# Notebook: a nanobody against a mixed-charge face of lysozyme

The chemical problem here is a face with two characters. Lysozyme from Cyanophyceae, the target, offers acidic side chains (Glu32, Glu36, Asp45), basic ones (Arg101, Arg115, Arg118) and, between them, greasy or aromatic surface from Leu28, Phe48, Phe56, Leu108 and Trp114. A binder must answer the charges without wasting the nonpolar ground. The binder is a nanobody, numbered sequentially along the chain shown.

Target, lysozyme: MGYGHTGTVKSGMKITEAQAEQRLKRELKKFEIAVENALKTSVNDNQFSALVSFTFNLGSDNLRRSTLLQLLNNGKTQQAADEFLKWNQAGRQVLKGLTFRRQAERALFLGEDWRPFRDDNG

Starting nanobody: QVQLQESGGGLVEAGGSLRLSCLGSGLFDFLLRVGWFRQAPGKEREFVASIAKRLGSTNYADSVKGRFTISRDNAKNTVYLQMSSLKPEDTAVYYCAGLSYTFERVWGQGTQVTVSS

The predicted pose of the binder on its target:
Amino acid sequence: MGYGHTGTVKSGMKITEAQAEQRLKRELKKFEIAVENALKTSVNDNQFSALVSFTFNLGSDNLRRSTLLQLLNNGKTQQAADEFLKWNQAGRQVLKGLTFRRQAERALFLGEDWRPFRDDNG
Amino acid sequence: QVQLQESGGGLVEAGGSLRLSCLGSGLFDFLLRVGWFRQAPGKEREFVASIAKRLGSTNYADSVKGRFTISRDNAKNTVYLQMSSLKPEDTAVYYCAGLSYTFERVWGQGTQVTVSS
């Protein structure tokens, strides 16, 4: 499908949704690669997944500058897990939704399969 | 957006085997984990098994360990549940489920497994 030469609006919402999905796939891959490139140690599936979720939500720059990443890369895994909890603000306000998500990320990072088995936040 | 479609359910005698398939589309490749839940009549939906995306680590409910095996074929966008040594108490609707990168669960429509004694 040749789309590279139109400066015009495409005909339908279907095309717009497909373009949005492809853009999202590219962004998700970028965040996965950013996590891979930031790690200096091996991590398990749960730790990686928690880091991807964190990075997608907060951005690669925040991951790279975080104390979380510094601690993890120095083998201080438990301390790194607790650092998730600090990233729960928008502006200067703590948001419950961010707190919940950070708690879920920390739980997964520590080896808990929290979403399928937990009904305690929300 | 992710869509999950289960198949492979059916009627089988106790001691028998079935393989369930979960075909994914959309953002399936970005699910953090894919797995199976089941719901028997009058009971709550319960976890059965899951497999992670990156390294393929697996988790199983105690009730199915040693009898069920979860696996993933990335080329086919499919996750499998190989069930063996089936028991009447395994009778349930089996749902494929995924854990998204936003920590939300997504569900398939389910496939019936009936194990007769």

Structures and outcomes alike are computed here, not measured in any experiment.

In the starting model, CDR1 laid Leu27 and Phe30 along lysozyme's Leu24, Lys25 and Leu28. CDR2 held Glu32 and Glu36 through salt bridges from Lys53 and Arg54, while Leu55, Gly56 and Ser57 gave backbone hydrogen bonds to Asp45. CDR3 placed Tyr101 against Leu28 and Phe56, and Phe103 against Leu108 and Trp114. This was the first baseline.

## CDR2 and CDR3 together, then all three loops

Trial 1 combined Lys53Arg/Leu55Ile/Ser57Phe in CDR2 with Tyr101Asp in CDR3, and the set was predicted to bind far worse. In the baseline, Lys53 paired with lysozyme's Glu32, Leu55 and Ser57 held Asp45, and Tyr101 lay on Leu28 and Phe56. The modelled complex gave no reliable placement for any of the four new side chains. A charged aspartate is probably a poor replacement for an aromatic ring beside Leu28 and Phe56, but four swaps came together and none can be blamed alone. The baseline stood.

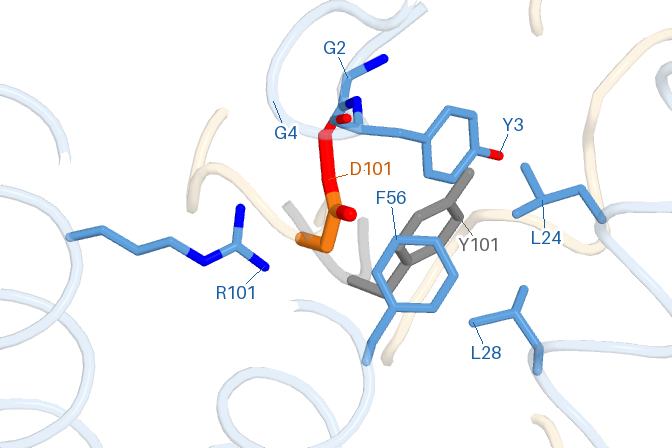
Tyr101Asp in close-up, with the old side chain gray, the new one orange and lysozyme residues including Leu28, Phe56 and Arg101 blue. The close-ups each come from a single predicted structure, whose polar contacts are dashed; the text goes by what most predictions agree on, which may be fewer bonds.

Trial 2 brought Leu27Phe/Arg33Asn in CDR1, Leu55Trp in CDR2 and Leu99Pro in CDR3; the model rated it far less likely to bind. Phe27 kept lysozyme's Glu21 and Leu24 but lost Lys25. Asn33 preserved the hydrogen bond to Asn46, Trp55 added Phe48 to its Asp45 contacts, and Pro99 reached Trp114. The whole pose moved, however. The contacts do not explain so large a drop, and the baseline was unchanged.

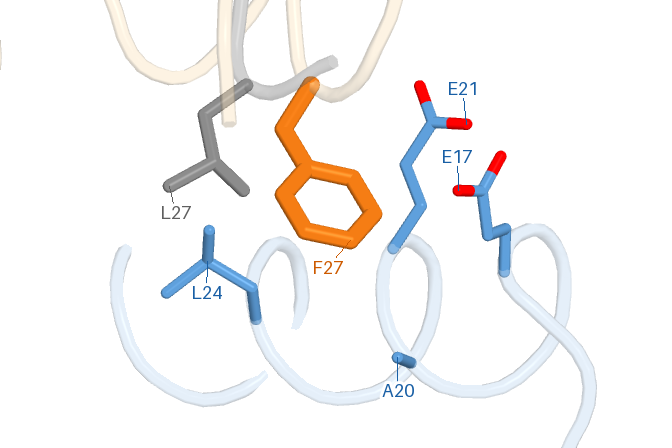
Leu27Phe near lysozyme's Glu17, Ala20, Glu21 and Leu24, with the old binder laid onto the new pose.

## The Asp45 contact and the tip of CDR3

Trial 3 was a single CDR2 swap, Ala52Thr, and it was predicted to destabilize the complex. Ala52 had rested against lysozyme's Asp45; Thr52 stayed there and added a hydrogen bond. Yet the neighbouring Gly56 and Ser57 lost their backbone hydrogen bonds to the same aspartate. A likely reading is that one new polar link did not repay the two given up. Ala52 was kept.

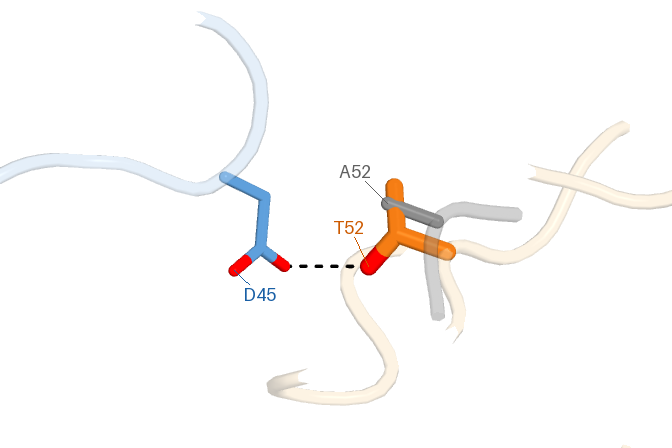
Ala52Thr beside lysozyme's Asp45.

Trial 4 paired two CDR3 swaps, Leu99Glu/Phe103Leu, and outperformed the baseline in silico. Leu99 had made no steady contact, whereas Glu99 lay against lysozyme's Trp114 and Phe117. Leu103 held on to Ser53, Ala104, Glu105 and Leu108 but gave up Phe103's contact with Trp114. Nearby, Thr102 gained Phe56. The extra contact from position 99 may have helped, though the pair was never separated. Both swaps were carried forward, making Glu99 and Leu103 part of the new baseline.

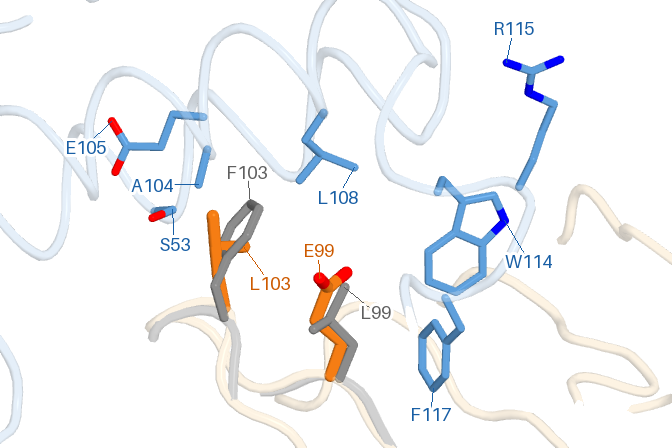
Phe103Leu and Leu99Glu near lysozyme's Ala104, Glu105, Leu108, Trp114 and Phe117.

Trial 5 joined Arg54Gln in CDR2 to Tyr101Leu in CDR3, and was predicted to be strongly damaging. Arg54 had formed a salt bridge with lysozyme's Glu36 and a hydrogen bond to the backbone of Val43. Gln54 kept Phe48 and gained a backbone hydrogen bond to Asp45, but a neutral side chain cannot replace the salt bridge, which may be part of the cost. Leu101 retained every listed contact of Tyr101, although the pose shifted. The swaps were not isolated, and neither was kept.

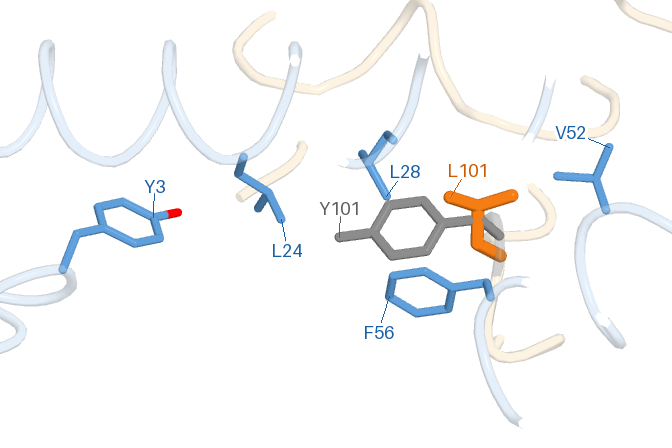
Tyr101Leu near lysozyme's Leu24, Leu28, Val52 and Phe56.

Trial 6 tested Tyr101Phe/Leu103Asn, both in CDR3, and the complex was predicted to be far less stable. Phe101 still covered lysozyme's Leu28 and Phe56, but the backbone hydrogen bond to Ser53 disappeared. Asn103 kept only marginal contact with Ser53 and Arg101, where Leu103 had also met Ala104, Glu105 and Leu108. A small polar side chain probably fills this partly nonpolar spot less well than leucine, though the swap at 101 confounds the reading. The baseline remained.

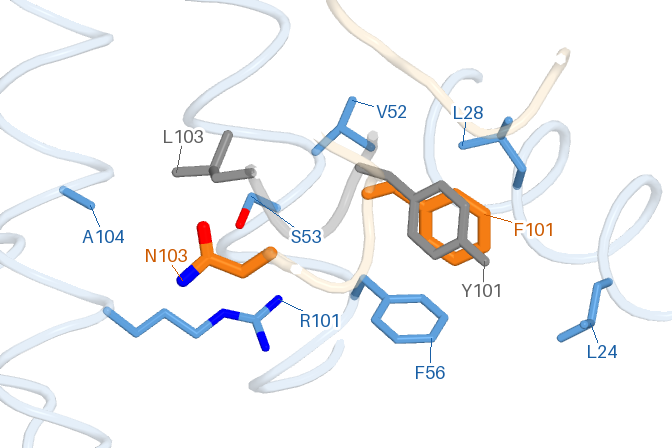
Tyr101Phe and Leu103Asn near lysozyme's Leu28, Ser53, Phe56, Arg101 and Ala104.

## The middle of CDR2 and its neighbours

Trial 7 changed one CDR2 residue, Leu55Ile, and the design was predicted to bind far worse. Ile55 reproduced both of Leu55's links to lysozyme's Asp45, the side-chain contact and the backbone hydrogen bond. The only recorded loss was elsewhere, between Phe30 and Glu32. Those contacts do not account for the size of the drop. Leu55 stayed.

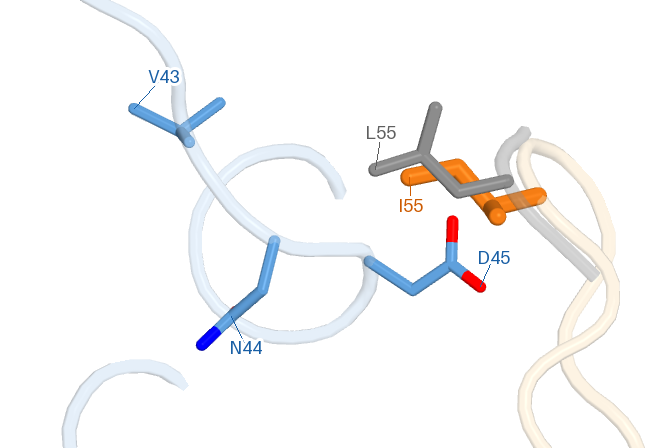
Leu55Ile near lysozyme's Val43, Asn44 and Asp45.

Trial 8 put Phe30Asn in CDR1 together with Ser50Thr in CDR2; the pair was predicted to be tolerated, with essentially no change. Phe30 had spread over lysozyme's Lys25, Leu28, Lys29 and Glu32. Asn30 kept Leu28 and offered a hydrogen bond to the backbone of Lys25. Position 50 had no steady contact before or after. The new polar link may have offset the lost aromatic surface, but with no gain, neither swap was carried forward.

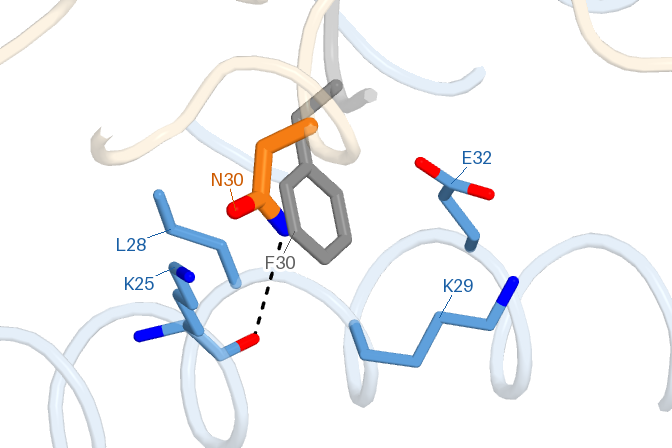
Phe30Asn near lysozyme's Lys25, Leu28, Lys29 and Glu32.

Trial 9 returned to CDR2 with Leu55Asn alone, and by the model it was far less likely to bind. Asn55 kept both links to lysozyme's Asp45, but the pose shifted and the neighbouring Arg54 lost its salt bridge with Glu36 and its hydrogen bond to the backbone of Val43. New contacts at Trp114 did not compensate in the prediction. Losing that charge pairing is a plausible part of the penalty. The baseline held.

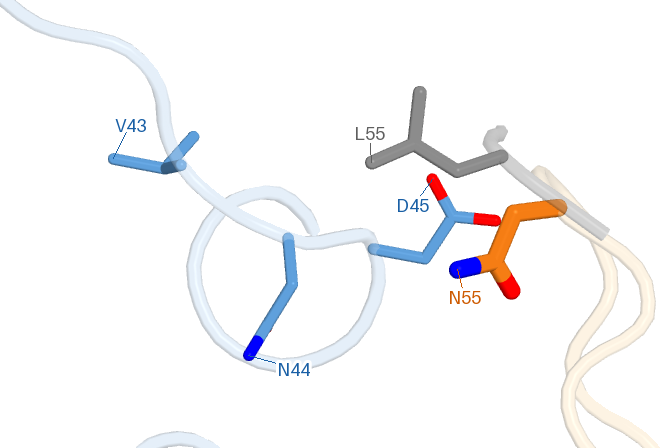
Leu55Asn near lysozyme's Val43, Asn44 and Asp45.

Trial 10 combined Ser50Val in CDR2 with Leu103Asp in CDR3, and underperformed the baseline by a wide margin in silico. Leu103 had rested among lysozyme's Ser53, Ala104, Glu105 and Leu108; neither new residue could be placed reliably. An acidic side chain is probably unwelcome where the old one touched Glu105 and Leu108, yet Ser50Val was present too. Neither was adopted.

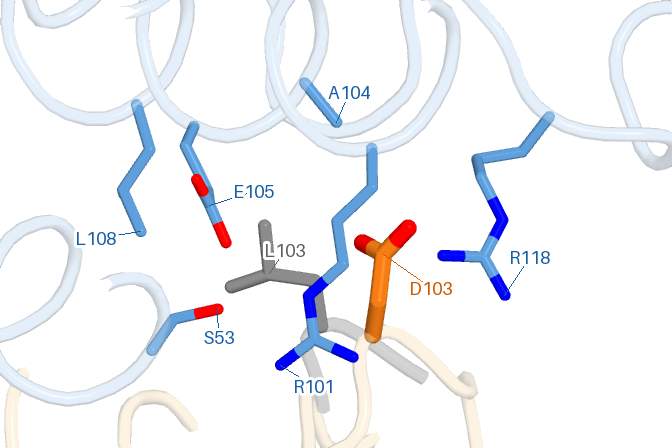
Leu103Asp near lysozyme's Arg101, Ala104, Glu105, Leu108 and Arg118.

Trial 11 was the lone CDR2 swap Arg54Glu, predicted to be severely damaging. Arg54 had paired with lysozyme's Glu36; Glu54 instead set a like charge close to it. Contact with Phe48 survived, and a backbone hydrogen bond to Asp45 appeared, but repulsion between the two acids likely outweighed them. Arg54 was retained.

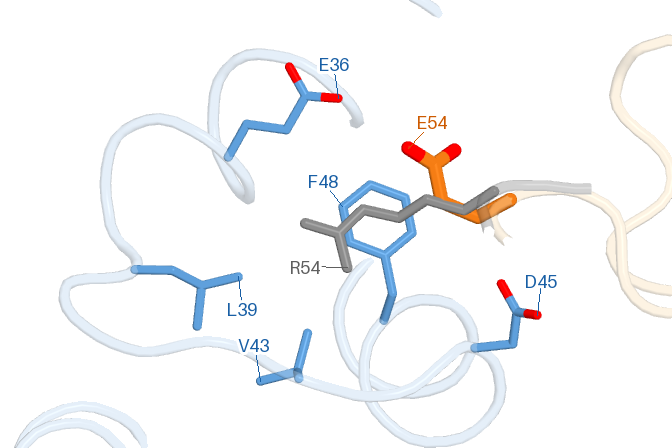
Arg54Glu near lysozyme's Glu36, Val43, Asp45 and Phe48.

Trial 12 tried Arg54Lys at the same place, and the prediction was neutral, about level with the baseline. Lys54 preserved the salt bridge with lysozyme's Glu36 and the contact with Phe48. It exchanged the hydrogen bond to Val43's backbone for a backbone hydrogen bond to Asp45. Keeping the positive charge probably explains the tolerance. With no gain, arginine stayed in the baseline.

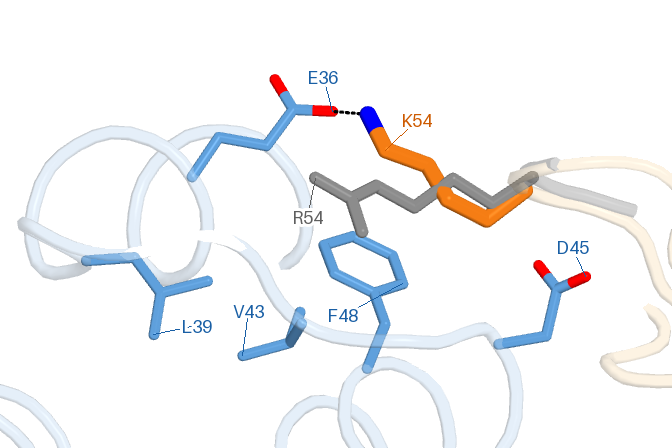
Arg54Lys near lysozyme's Glu36, Val43, Asp45 and Phe48.

Trial 13 joined Phe30Ala in CDR1 to Ser50Gly/Arg54Glu/Leu55Asn in CDR2, and was predicted to bind far worse. The four new residues had no dependable placement against lysozyme, so the old contacts at Lys25, Leu28, Glu36 and Asp45 could not be traced into the new model. Arg54Glu and Leu55Asn had each been damaging alone, so they may well have contributed here; the shares of the other two are unknown. The baseline was untouched.

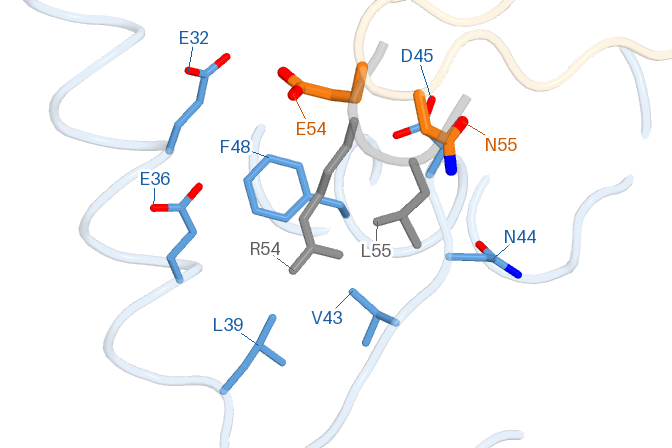
Arg54Glu and Leu55Asn near lysozyme's Glu32, Glu36, Val43, Asp45 and Phe48.

## Position 52 and the CDR3 shoulder

Trial 14 made one CDR2 swap, Ala52Phe, and it was predicted to be advantageous. Ala52 had touched only lysozyme's Asp45. Phe52 reached Asp45, Asn46, Ser49 and Leu108, and as the pose shifted, the binder's Phe37 met Trp114, Arg115 and Pro116. The larger aromatic side chain probably helped by covering more surface. Phe52 was carried forward into the new baseline.

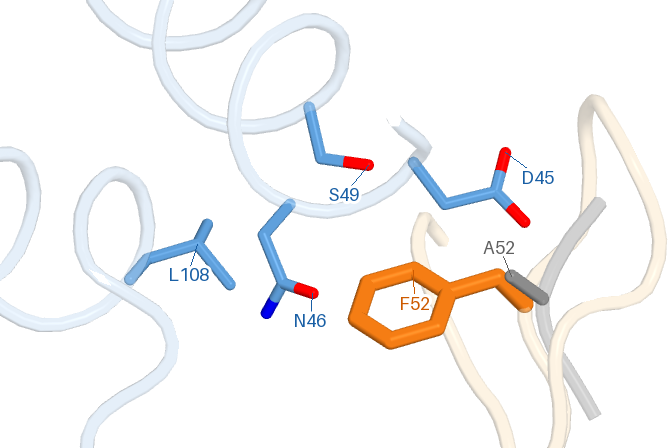
Ala52Phe near lysozyme's Asp45, Asn46, Ser49 and Leu108.

Trial 15 combined Ser50Gly/Ser57His in CDR2 with Thr102Ser/Leu103Phe in CDR3, and was predicted to destabilize the complex badly. Gly50 nearly lost lysozyme's Trp114, which Ser50 had touched in this baseline. His57 stayed beside Asp45 but without Ser57's hydrogen bonds, and Ser102 lost Phe56. Phe103 actually gained Arg101 and Leu108. The lost hydrogen bonds at Asp45 may have mattered, but the four effects cannot be separated. None was kept.

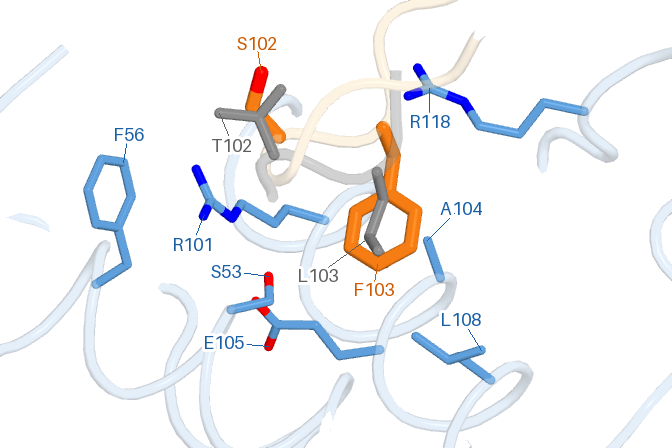
Leu103Phe and Thr102Ser near lysozyme's Phe56, Arg101, Glu105, Leu108 and Arg118.

## CDR1 against the helices

Trial 16 brought Leu32Phe/Arg33Lys/Val34Ala in CDR1 and Arg54His in CDR2, and was predicted to stabilize the complex. Leu32 had touched lysozyme's Ser49 and Val52; Phe32 kept Ser49 and added Leu108 and Trp114. Lys33 and Ala34 no longer met Trp114. His54 lost the salt bridge with Glu36 but still lay against Glu36 and Phe48. The added aromatic contact at position 32 is a reasonable explanation, not an isolated one. All four swaps entered the baseline.

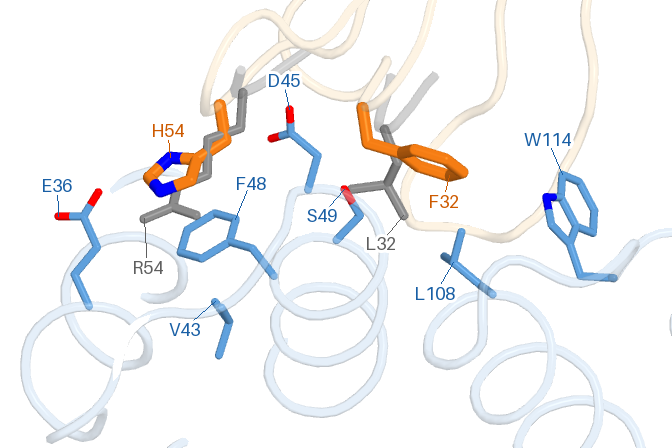
Arg54His and Leu32Phe near lysozyme's Glu36, Phe48, Ser49, Leu108 and Trp114.

Trial 17 paired Phe32Trp in CDR1 with Tyr101Leu in CDR3, and was predicted to bind worse. Trp32 kept the same three lysozyme neighbours as Phe32: Ser49, Leu108 and Trp114. Leu101 still met Leu28 and Val52 but lost the hydrogen bond to Glu32, which leucine's side chain cannot make, and the backbone one to Ser53. Those losses probably contributed, though the swaps came together. The baseline was left as it was.

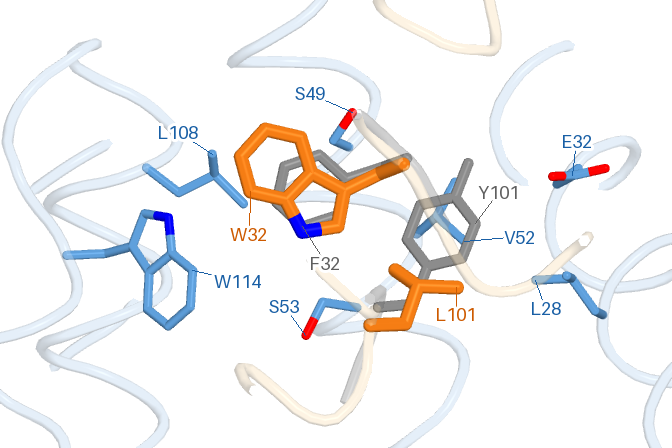
Tyr101Leu and Phe32Trp near lysozyme's Leu28, Glu32, Ser53, Leu108 and Trp114.

## The finished design

The best design overall was the baseline set in trial 16. It carries Leu32Phe/Arg33Lys/Val34Ala/Ala52Phe/Arg54His/Leu99Glu/Phe103Leu, and is predicted to bind far better than the start.

Final nanobody: QVQLQESGGGLVEAGGSLRLSCLGSGLFDFLFKAGWFRQAPGKEREFVASIFKHLGSTNYADSVKGRFTISRDNAKNTVYLQMSSLKPEDTAVYYCAGESYTLERVWGQGTQVTVSS

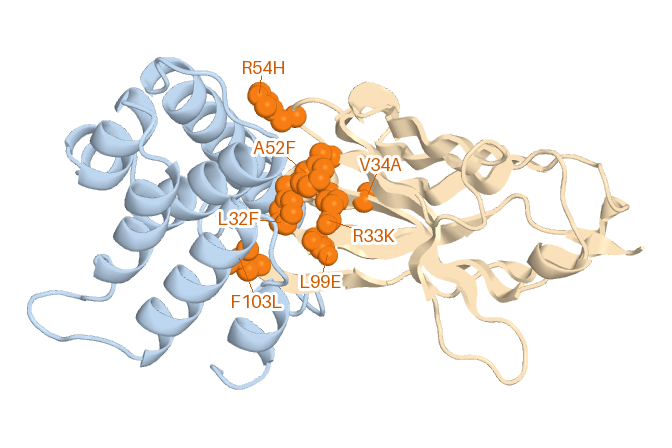
The whole final complex, lysozyme in pale blue and the nanobody in pale orange, with side chains that differ from the start shown as orange spheres.

## What this lysozyme face wants from a binder

The predictions favor aromatic cover near the Ser49 and Leu108 surface. Phenylalanine at position 52 has the clearest support, since it helped alone while threonine hurt. Phenylalanine at 32 came only within a successful group.

At position 54, facing Glu36, the predictions favor avoiding negative charge: glutamate failed alone, whereas lysine was neutral. Histidine was accepted in a group and glutamine failed in a pair, so a salt bridge is not strictly required.

Leucine is favored at 55, where isoleucine and asparagine each failed alone, for reasons the contacts leave partly open. Tyrosine is the safer choice at 101, and serine at 57, for their links to Glu32 and Asp45, though their replacements were tested only in company. Lys53 keeps its salt bridge with Glu32 in the final model, and its one replacement was never isolated.

In CDR3, glutamate at 99 and leucine at 103 are favored as a pair. Asparagine, aspartate and a return to phenylalanine at 103 all appeared in losing sets, so the case for leucine is suggestive, not settled. Position 30 looks more forgiving: asparagine there, with threonine at 50, changed little.